Substitutions in an antibody Fv against ribonuclease VapC

The starting design is an antibody Fv that sits across several helices and loops of the bacterial ribonuclease VapC, touching it with both chains. All structures and outcomes here come from computation, and no affinity has been measured.

Target: MNAILVDAGPLVALLHRDDQHHRECVDALAGLHDSLVTVWPVVTEAMYLLNFSWRAQDALWELVLEETVRLLPLETEDYPRMQELMRKYRTLPMDLADAALVCVAERERIKRIFTLDRRDFSIYRPSKLGRFAIIP

Starting design: VH: EVQLVQSGAEVKKPGESLKISCKGSGYNFTNSYIGWVRQMPGKGLEWMGMIKPRDSKTYYSEKFKVQVTISADKSISTAYLQWSSLKASDTAMYYCARALIALPSMLDYWGQGTLVTVSS VL: DIVMTQTPLSLSVTPGQPASISCRSSQSVEYDGGLSPFHWYLQKPGQSPQLLIYEISIRASGVPDRFSGSGSGTDFTLKISRVEAEDVGVYYCMQGVETPHTFGQGTKVEIK

Folding the sequences together gives this model.
């Protein structure tokens, strides 16, 4: 699949002018060819972090509804793997959103991720994929 | 690289139809709006409208709403501006410009422009 | 429709001197901590317009730091700390708070 996973950090940065990474994420998005994909735990986290502005949350809804950011499903079959990942990376720690992203990266064989958390995503090793290719 | 390439200059007579094009490359065309901006000779910029290529939803300035049709063909990453019956007052430079869905008013890349000349 | 009024409409500047362009909107361009839909464009002679500053104060990629934007509510300012020959052209402000999006009438900047 020619897709790029996206973490909550870039979603918040894109929709929050005063975010220190706003310009960086706008520039990165401007040049991307491929579809952005994510999971509900990431959207939930981004909505919480954008709770200072109803318009920012509404803009995130527009990204989802227009499929600028497409949601990949999480199925009950994914849950054991997500738990296993959180146990493996417990000392970081790995949060639920990261566990879901790594899980679907493995399931869908997606190596590229749009994230501002280079440290954590440099540590994760998705099964049979090796390292993430981090954007920016 | 992100590019918007417009169709070439046009010389027309009043009453003729015209469809000009704007082709986007170097990005995902459906992650954007395409806006159209008119510049009459020696004058400033006028926002005409925009289209969301993913679903063809269009937004028009009231001034242009009945004068032009904005459309897109997302399968070939192309937006269009179309007149059914040109007037001499339509003589102008027409630009297309891209805005990301997240920032619909931020026109970050512009086409080279299409000069339309309408004279009898 | 929101009217964007630029002053001055024309500006002659000695190279190396500062320049300042004002833009006033007929209605507030509200900032709520999310996005700020107010932008500046530059059209150099014979060229397409280019994005200069977006969201009041953020320089577009490749724009030198001598350009700065500020403002809130209805009053916005573009400043050039030291005008260079390459800065000649027409500067436009633009609001995106509602459709139709609207431009100011433009400010022509020339070197004297």
């Amino acid at each position: 699949m020619n897709a790029i996973l996206v973490d909550a950090g870039p979603l918040v940065a894109l929709l929050h002018r005063d975010d220190q990474h706003h310009r960086e994420c706008v520039d990165a998005l401007a040049g991307l060819h491929d579809s952005l994909v994510t999971v509900w735990p990431v959207v939930t986290e981004a909505m919480y972090l954008l709770n200072f502005s109803w318009r920012a949350q509404d803009a995130l809804w527009e990204l989802v509804l227009e499929e600028t950011v497409r949601l990949l499903p999480l199925e009950t079959e994914d849950y054991p793997r997500m738990q296993e990942l959180m146990r493996k990376y417990r000392t970081l720690p790995m949060d639920l959103a990261d566990a879901a992203l790594v899980c679907v990266a493995e399931r869908e064989r997606i190596k590229r991720i749009f994230t501002l958390d280079r440290r954590d995503f440099s540590i994760y090793r998705p099964s049979k994929l090796g390292r993430f290719a981090i954007i920016p | 690289e992100v590019q918007l390439v417009q169709s070439g200059a046009e010389v027309k007579k009043p009453g003729e139809s015209l469809k000009i094009s704007c082709k986007g490359s170097g990005y995902n065309f459906t992650n954007s709006y395409i806006g159209w901006v008119r510049q009459m000779p020696g004058k400033g910029l006028e926002w005409m409208g925009m289209i969301k290529p993913r679903d063809s939803k269009t937004y028009y300035s009231e001034k242009f709403k009945v004068q032009v049709t904005i459309s897109a063909d997302k399968s070939i990453s192309t937006a269009y501006l179309q007149w059914s019956s040109l007037k001499a007052s339509d003589t102008a430079m027409y630009y297309c410009a891209r805005a990301l869905i997240a920032l619909p008013s931020m026109l970050d890349y512009w086409g080279q422009g299409t000069l339309v000349t309408v004279s009898s | 429709d929101i009217v964007m009024t630029q002053t001055p409409l024309s500006l002659s500047v000695t190279p190396g001197q500062p320049a300042s362009i004002s833009c006033r909107s007929s209605q507030s361009v509200e900032y709520d901590g999310g996005l700020s839909p107010f932008h500046w464009y530059l059209q150099k002679p014979g060229q397409s317009p280019q994005l200069l500053i977006y969201e009041i104060s953020i320089r577009a990629s490749g724009v030198p730091d001598r350009f700065s934007g500020s403002g809130s509510g209805t009053d916005f300012t573009l400043k050039i700390s030291r005008v260079e020959a390459e800065d000649v052209g027409v500067y436009y402000c633009m609001q995106g708070v509602e459709t139709p999006h609207t431009f100011g009438q433009g400010t022509k900047v020339e070197i004297k």

Numbering is sequential along each chain. H: and L: mark the binder's heavy and light chains, and unprefixed residues belong to the target.

CDR-H3 lays H:Leu100 against Leu29 and Ala30, and H:Ile101 against Leu63. CDR-H1 hydrogen-bonds to Leu32 and His33, while H:Lys52 in CDR-H2 forms a salt bridge with Glu66. CDR-L1 and CDR-L2 gather around Arg17, and L:Asp32 pairs with Arg55. Each new design is built from the best so far, called the template, and compared with it.

Design 1. Taken together, L:G34S/L:Y54I appear to disfavor predicted binding. In the template, L:Gly34 in CDR-L1 shares a backbone hydrogen bond with Arg17, and the framework residue L:Tyr54 grazes His22, Arg23 and Val26. The variant cannot be placed reliably on the target, so its contacts cannot show which substitution is responsible. Neither is carried forward.

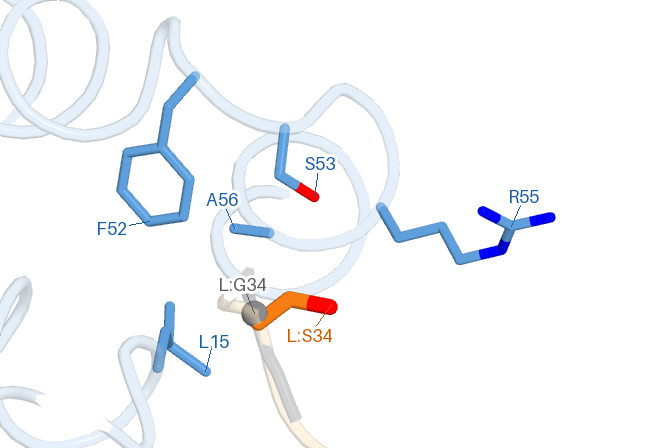
L:G34S with Leu15, Phe52, Ser53, Arg55 and Ala56, showing the old residue in gray, the new side chain in orange and target residues in blue. Only one of the repeated predictions is pictured each time, with dashes for its possible hydrogen bonds; the description keeps to bonds found in a majority of the models.

Design 2. Against the target, H:R98F is predicted to perform worse than the template. H:Arg98 in CDR-H3 donates a hydrogen bond to the backbone of Ala30, which a phenylalanine ring cannot do. Losing that bond is a plausible cause, although the variant's position is too uncertain to check. Arginine stays.

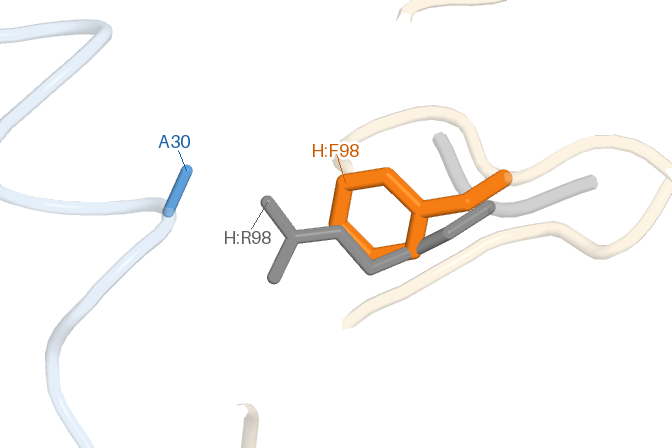
H:R98F beside Ala30.

Design 3. The binder bearing L:S36V/L:S57D is expected to engage the target more tightly than the template does. In CDR-L1, L:Ser36 only brushes Arg17, whereas valine packs against it. In CDR-L2, aspartate turns the hydrogen bond from L:Ser57 to Arg17 into a salt bridge. Both suit an arginine, with its aliphatic stem and charged tip, but their contributions are not separated. This design becomes the template.

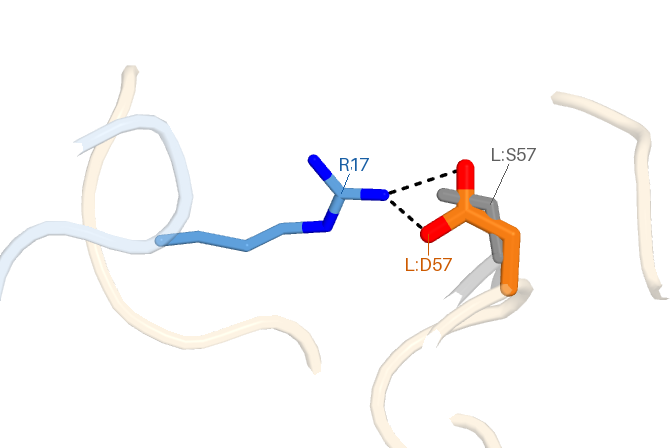
L:S57D beside Arg17.

Design 4. Computed binding strength for H:D108T seems level with the template. H:Asp108 in CDR-H3 scarcely reaches Ala30, and threonine makes no lasting contact. Elsewhere, H:Met106 gains packing against Val26 while H:Arg54 loses packing against Glu67, changes that may offset each other. The template is unchanged.

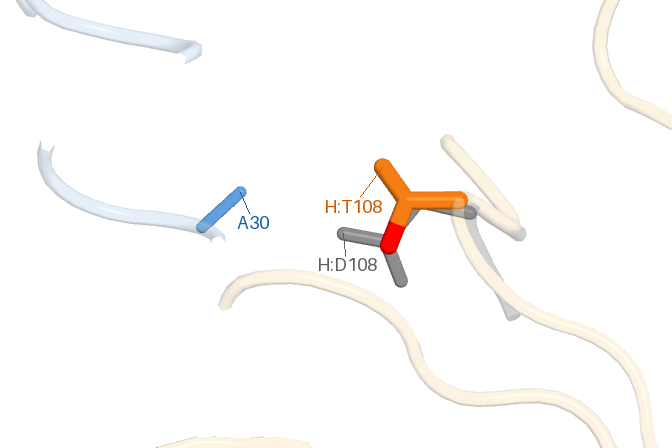
H:D108T near Ala30.

Design 5. In complex with the target, H:I101N/L:Y54E is predicted to bind far less favorably than the template. In the template, H:Ile101 rests against Glu66 and L:Tyr54 against Val26. Both substitutions trade packing surface for strongly polar groups, and a carboxylate would be a poor neighbor for valine. No dependable placement of the variant is available to support this reading, and the pair is dropped.

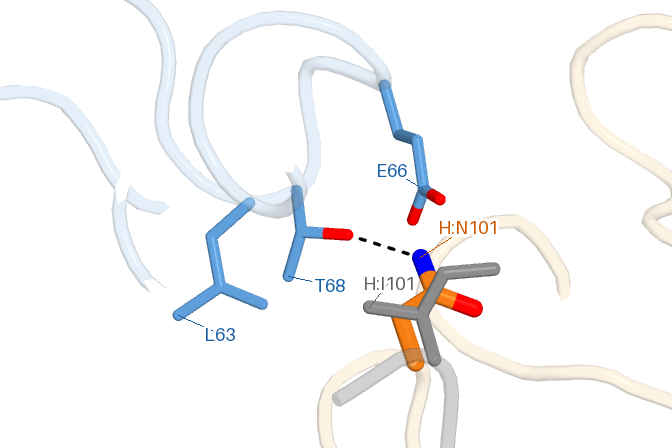
H:I101N with Leu63, Glu66 and Thr68.

Design 6. As a pair, H:A102V/L:G34S appear to favor predicted binding. H:Ala102 in CDR-H3 only skims Leu15 and Leu63, while the larger valine packs against both and against Leu29, apparently filling out a hydrophobic patch. L:Gly34 makes only glancing contacts in this template. Serine there hydrogen-bonds to the Leu15 backbone, restores the backbone bond with Arg17 and leans on Ala56. Either change could contribute, and both enter the template.

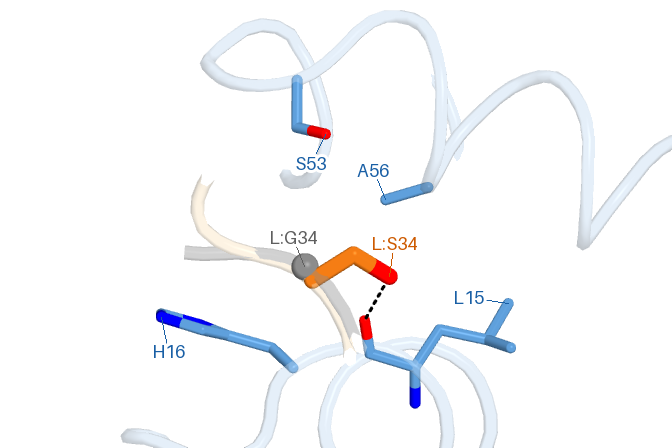
L:G34S with Leu15, His16, Ser53 and Ala56.

Design 7. Against the target, H:V102A/L:V36S is computed to perform worse than the template. Returning to alanine gives up packing on three leucines for a light touch on Leu15. Serine hydrogen-bonds to Arg17 in place of valine's packing. The loss suggests that nonpolar bulk matters at one or both positions, and both valines stay.

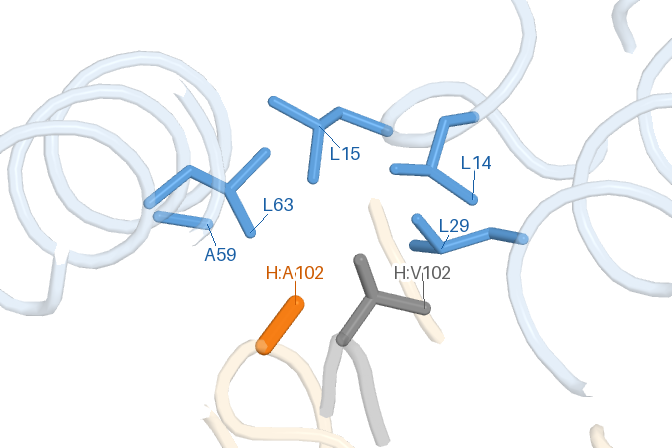
H:V102A with Leu14, Leu15, Leu29, Ala59 and Leu63.

Design 8. The binder bearing H:Y27Q/H:L100Q is predicted to hold the target less tightly than the template does. At H:27 in CDR-H1, tyrosine and glutamine alike graze Ala30, Leu32 and His33. The clearer change is at H:100, where leucine's packing on Val26, Leu29 and Ala30 gives way to a hydrogen bond to the Val26 backbone. An amide probably suits this nonpolar helix face poorly, though it is not tested alone. The template stands.

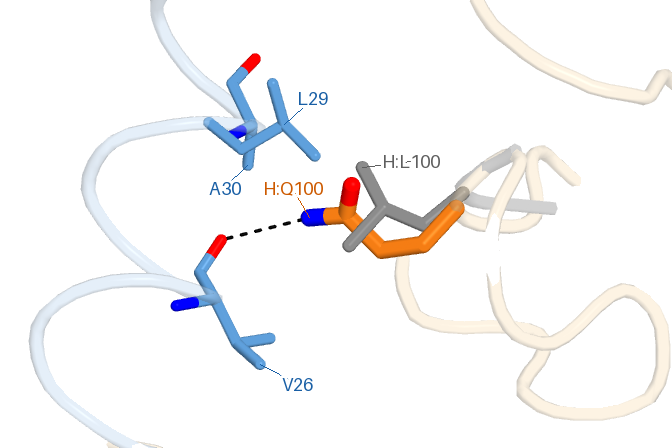
H:L100Q with Val26, Leu29 and Ala30.

Design 9. Predicted binding strength for L:S34G/L:E98Q seems lower than for the template. Glycine gives up serine's hydrogen bonds with Leu15 and Arg17 and its packing on Ala56, and nearby L:Asp32 stops packing against Arg55. Neither glutamate nor glutamine at L:98 in CDR-L3 keeps contact with the target, which makes the lost serine the likelier cause. Neither substitution is kept.

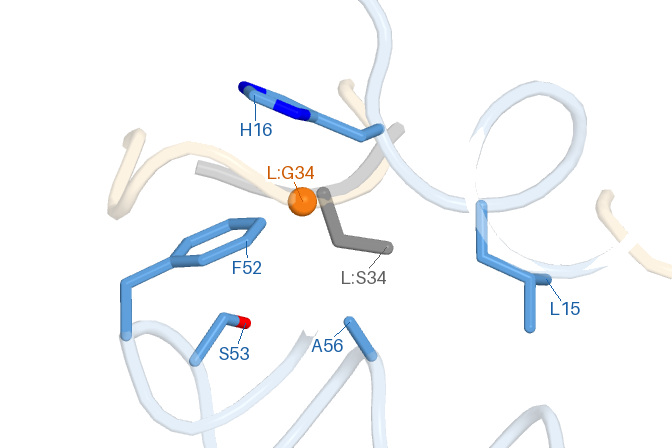
L:S34G with Leu15, His16, Phe52, Ser53 and Ala56.

Design 10. In the modelled complex, H:L100I/L:Y54H is predicted to bind less favorably than the template. Isoleucine keeps Val26 but loses Leu29 and Ala30, perhaps because it branches closer to the backbone than leucine does. Histidine loses tyrosine's packing on Val26 and merely brushes His22. Both thin the contact with the same helix, so either may be costly, and both are discarded.

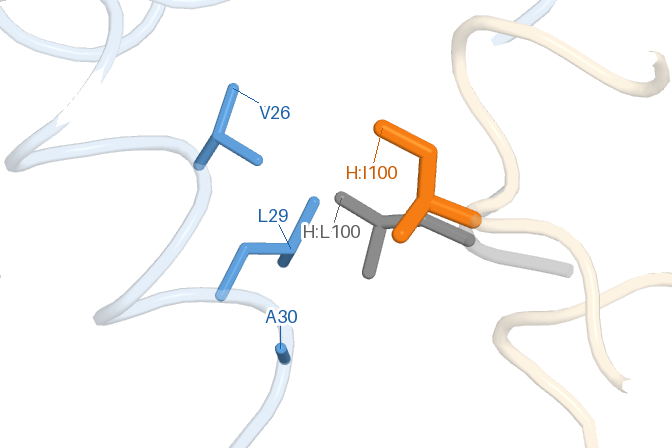
H:L100I with Val26, Leu29 and Ala30.

Design 11. Taken together, H:R54S/H:I101V appear neutral for predicted binding. Serine in CDR-H2 loses the hydrogen bonds that H:Arg54 makes to the backbone of Glu66 and Glu67. H:Ile101 lies only loosely against Leu63 and Thr68 in this template, and valine is similarly peripheral. Both positions seem to tolerate these smaller side chains, but the template is retained.

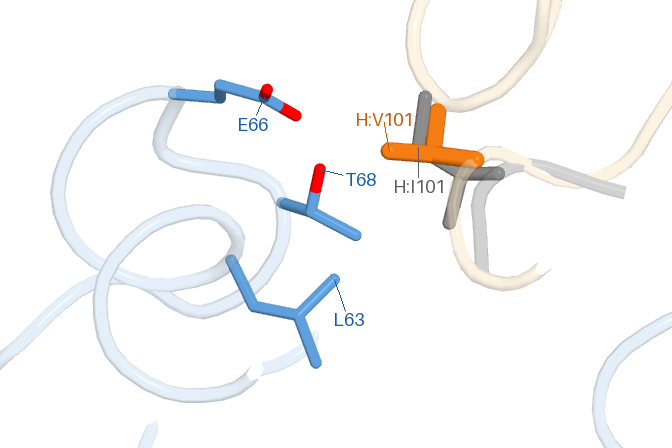
H:I101V with Leu63, Glu66 and Thr68.

Design 12. Against the target, H:R54Y/L:E55M is predicted to perform far worse than the template. Tyrosine replaces arginine's bonds to the target backbone with packing on Glu66 and Glu67 and a hydrogen bond to Glu67. In CDR-L2, methionine preserves the packing of L:Glu55 on Arg17 and His22 but loses the hydrogen bond to His22. Since H:Arg54 seems dispensable in design 11, suspicion falls on removing an acid from this basic patch, although the bulky tyrosine may also contribute. The pair is dropped.

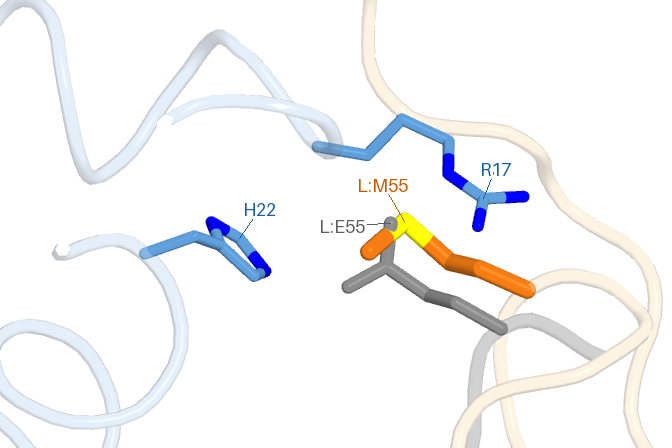
L:E55M with Arg17 and His22.

Design 13. The binder bearing L:Y54T is expected to engage the target far less tightly than the template does. Tyrosine packs against Val26, while the short threonine makes no stable contact. This single substitution shows that the framework position matters, probably because the large ring reaches the helix. The losses in designs carrying isoleucine, glutamate or histidine here fit that view. Tyrosine stays.

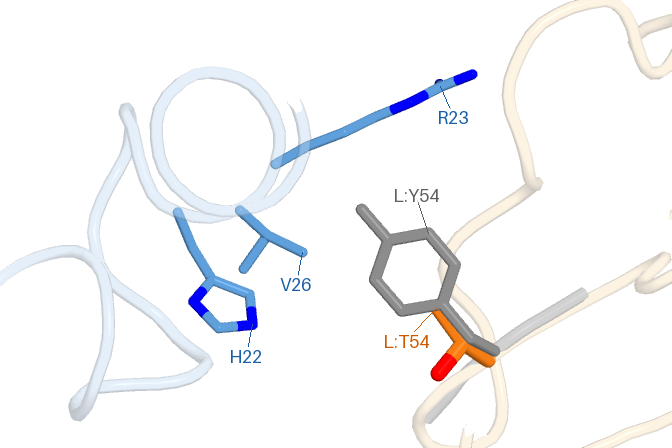
L:Y54T with His22, Arg23 and Val26.

Design 14. Modelled binding strength for L:Y31L seems level with the template. L:Tyr31 in CDR-L1 packs against Arg17 and Asp18 and hydrogen-bonds to Asp18, and leucine keeps none of this. L:Ser34 also loses its hydrogen bonds, but the backbone of L:Gly33 gains bonds to His16 and Arg17, and that of L:Leu35 to Arg55. The loop may compensate by settling differently. The template is unchanged.

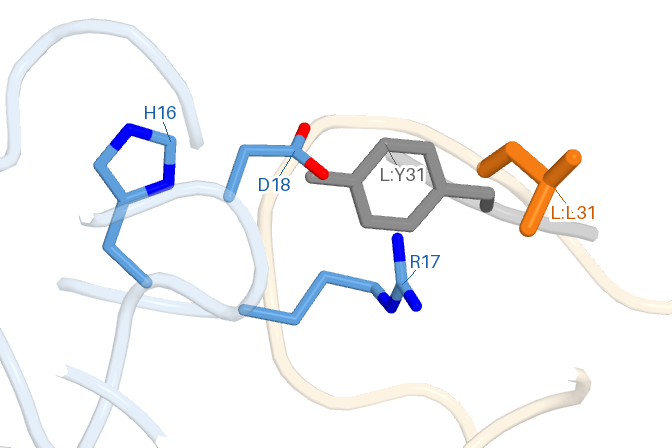
L:Y31L with His16, Arg17 and Asp18.

Design 15. In the modelled complex, H:D55N is expected to bind more favorably than the template. H:Asp55 in CDR-H2 has no persistent contact in the template, and asparagine only just reaches Glu66, so direct contacts explain little. The aspartate does lie near Glu66 in the starting design, which suggests that a neutral amide relieves repulsion between the two acids. The substitution is kept.

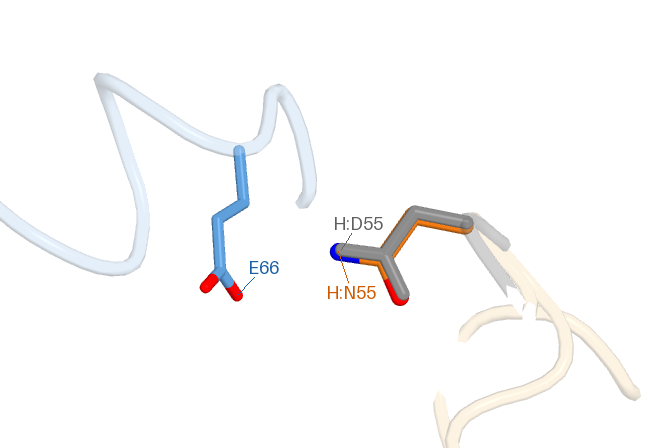
H:D55N near Glu66.

Design 15 is the best overall, carrying H:D55N/H:A102V/L:G34S/L:S36V/L:S57D. It is predicted to bind far better than the starting design, with moderate confidence in the modelled interface.

Final design: VH: EVQLVQSGAEVKKPGESLKISCKGSGYNFTNSYIGWVRQMPGKGLEWMGMIKPRNSKTYYSEKFKVQVTISADKSISTAYLQWSSLKASDTAMYYCARALIVLPSMLDYWGQGTLVTVSS VL: DIVMTQTPLSLSVTPGQPASISCRSSQSVEYDGSLVPFHWYLQKPGQSPQLLIYEIDIRASGVPDRFSGSGSGTDFTLKISRVEAEDVGVYYCMQGVETPHTFGQGTKVEIK

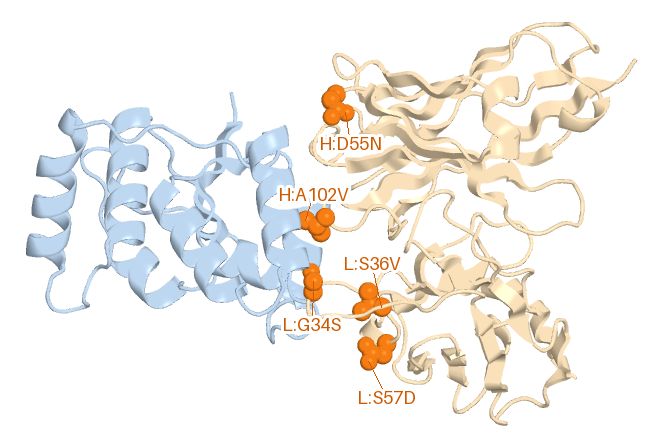
The final complex, with the target in pale blue, the binder in pale orange and side chains that differ from the start as orange spheres.

Against this face of VapC, the predictions favor nonpolar side chains over the patch formed by Leu15, Val26, Leu29, Ala30 and Leu63, with leucine at H:100 and valine at H:102. Around Arg17 and His22, they favor acids at L:55 and L:57, valine at L:36 for packing, and serine at L:34 to bond with the target backbone. All of these preferences are inferred from paired substitutions.

Single substitutions support tyrosine at L:54, although its Val26 packing is not prominent in the final model, along with arginine at H:98 and neutral asparagine at H:55. The salt bridges from H:Lys52 to Glu66 and from L:Asp32 to Arg55 appear in both the starting and final designs but are untested. H:54, H:101, H:108 and L:31 each tolerate a smaller residue without predicted gain. The predictions argue against replacing the L:54 tyrosine or H:98 arginine, shrinking the side chains on the hydrophobic patch or making them polar, removing acids near Arg17, and leaving a negative charge beside Glu66.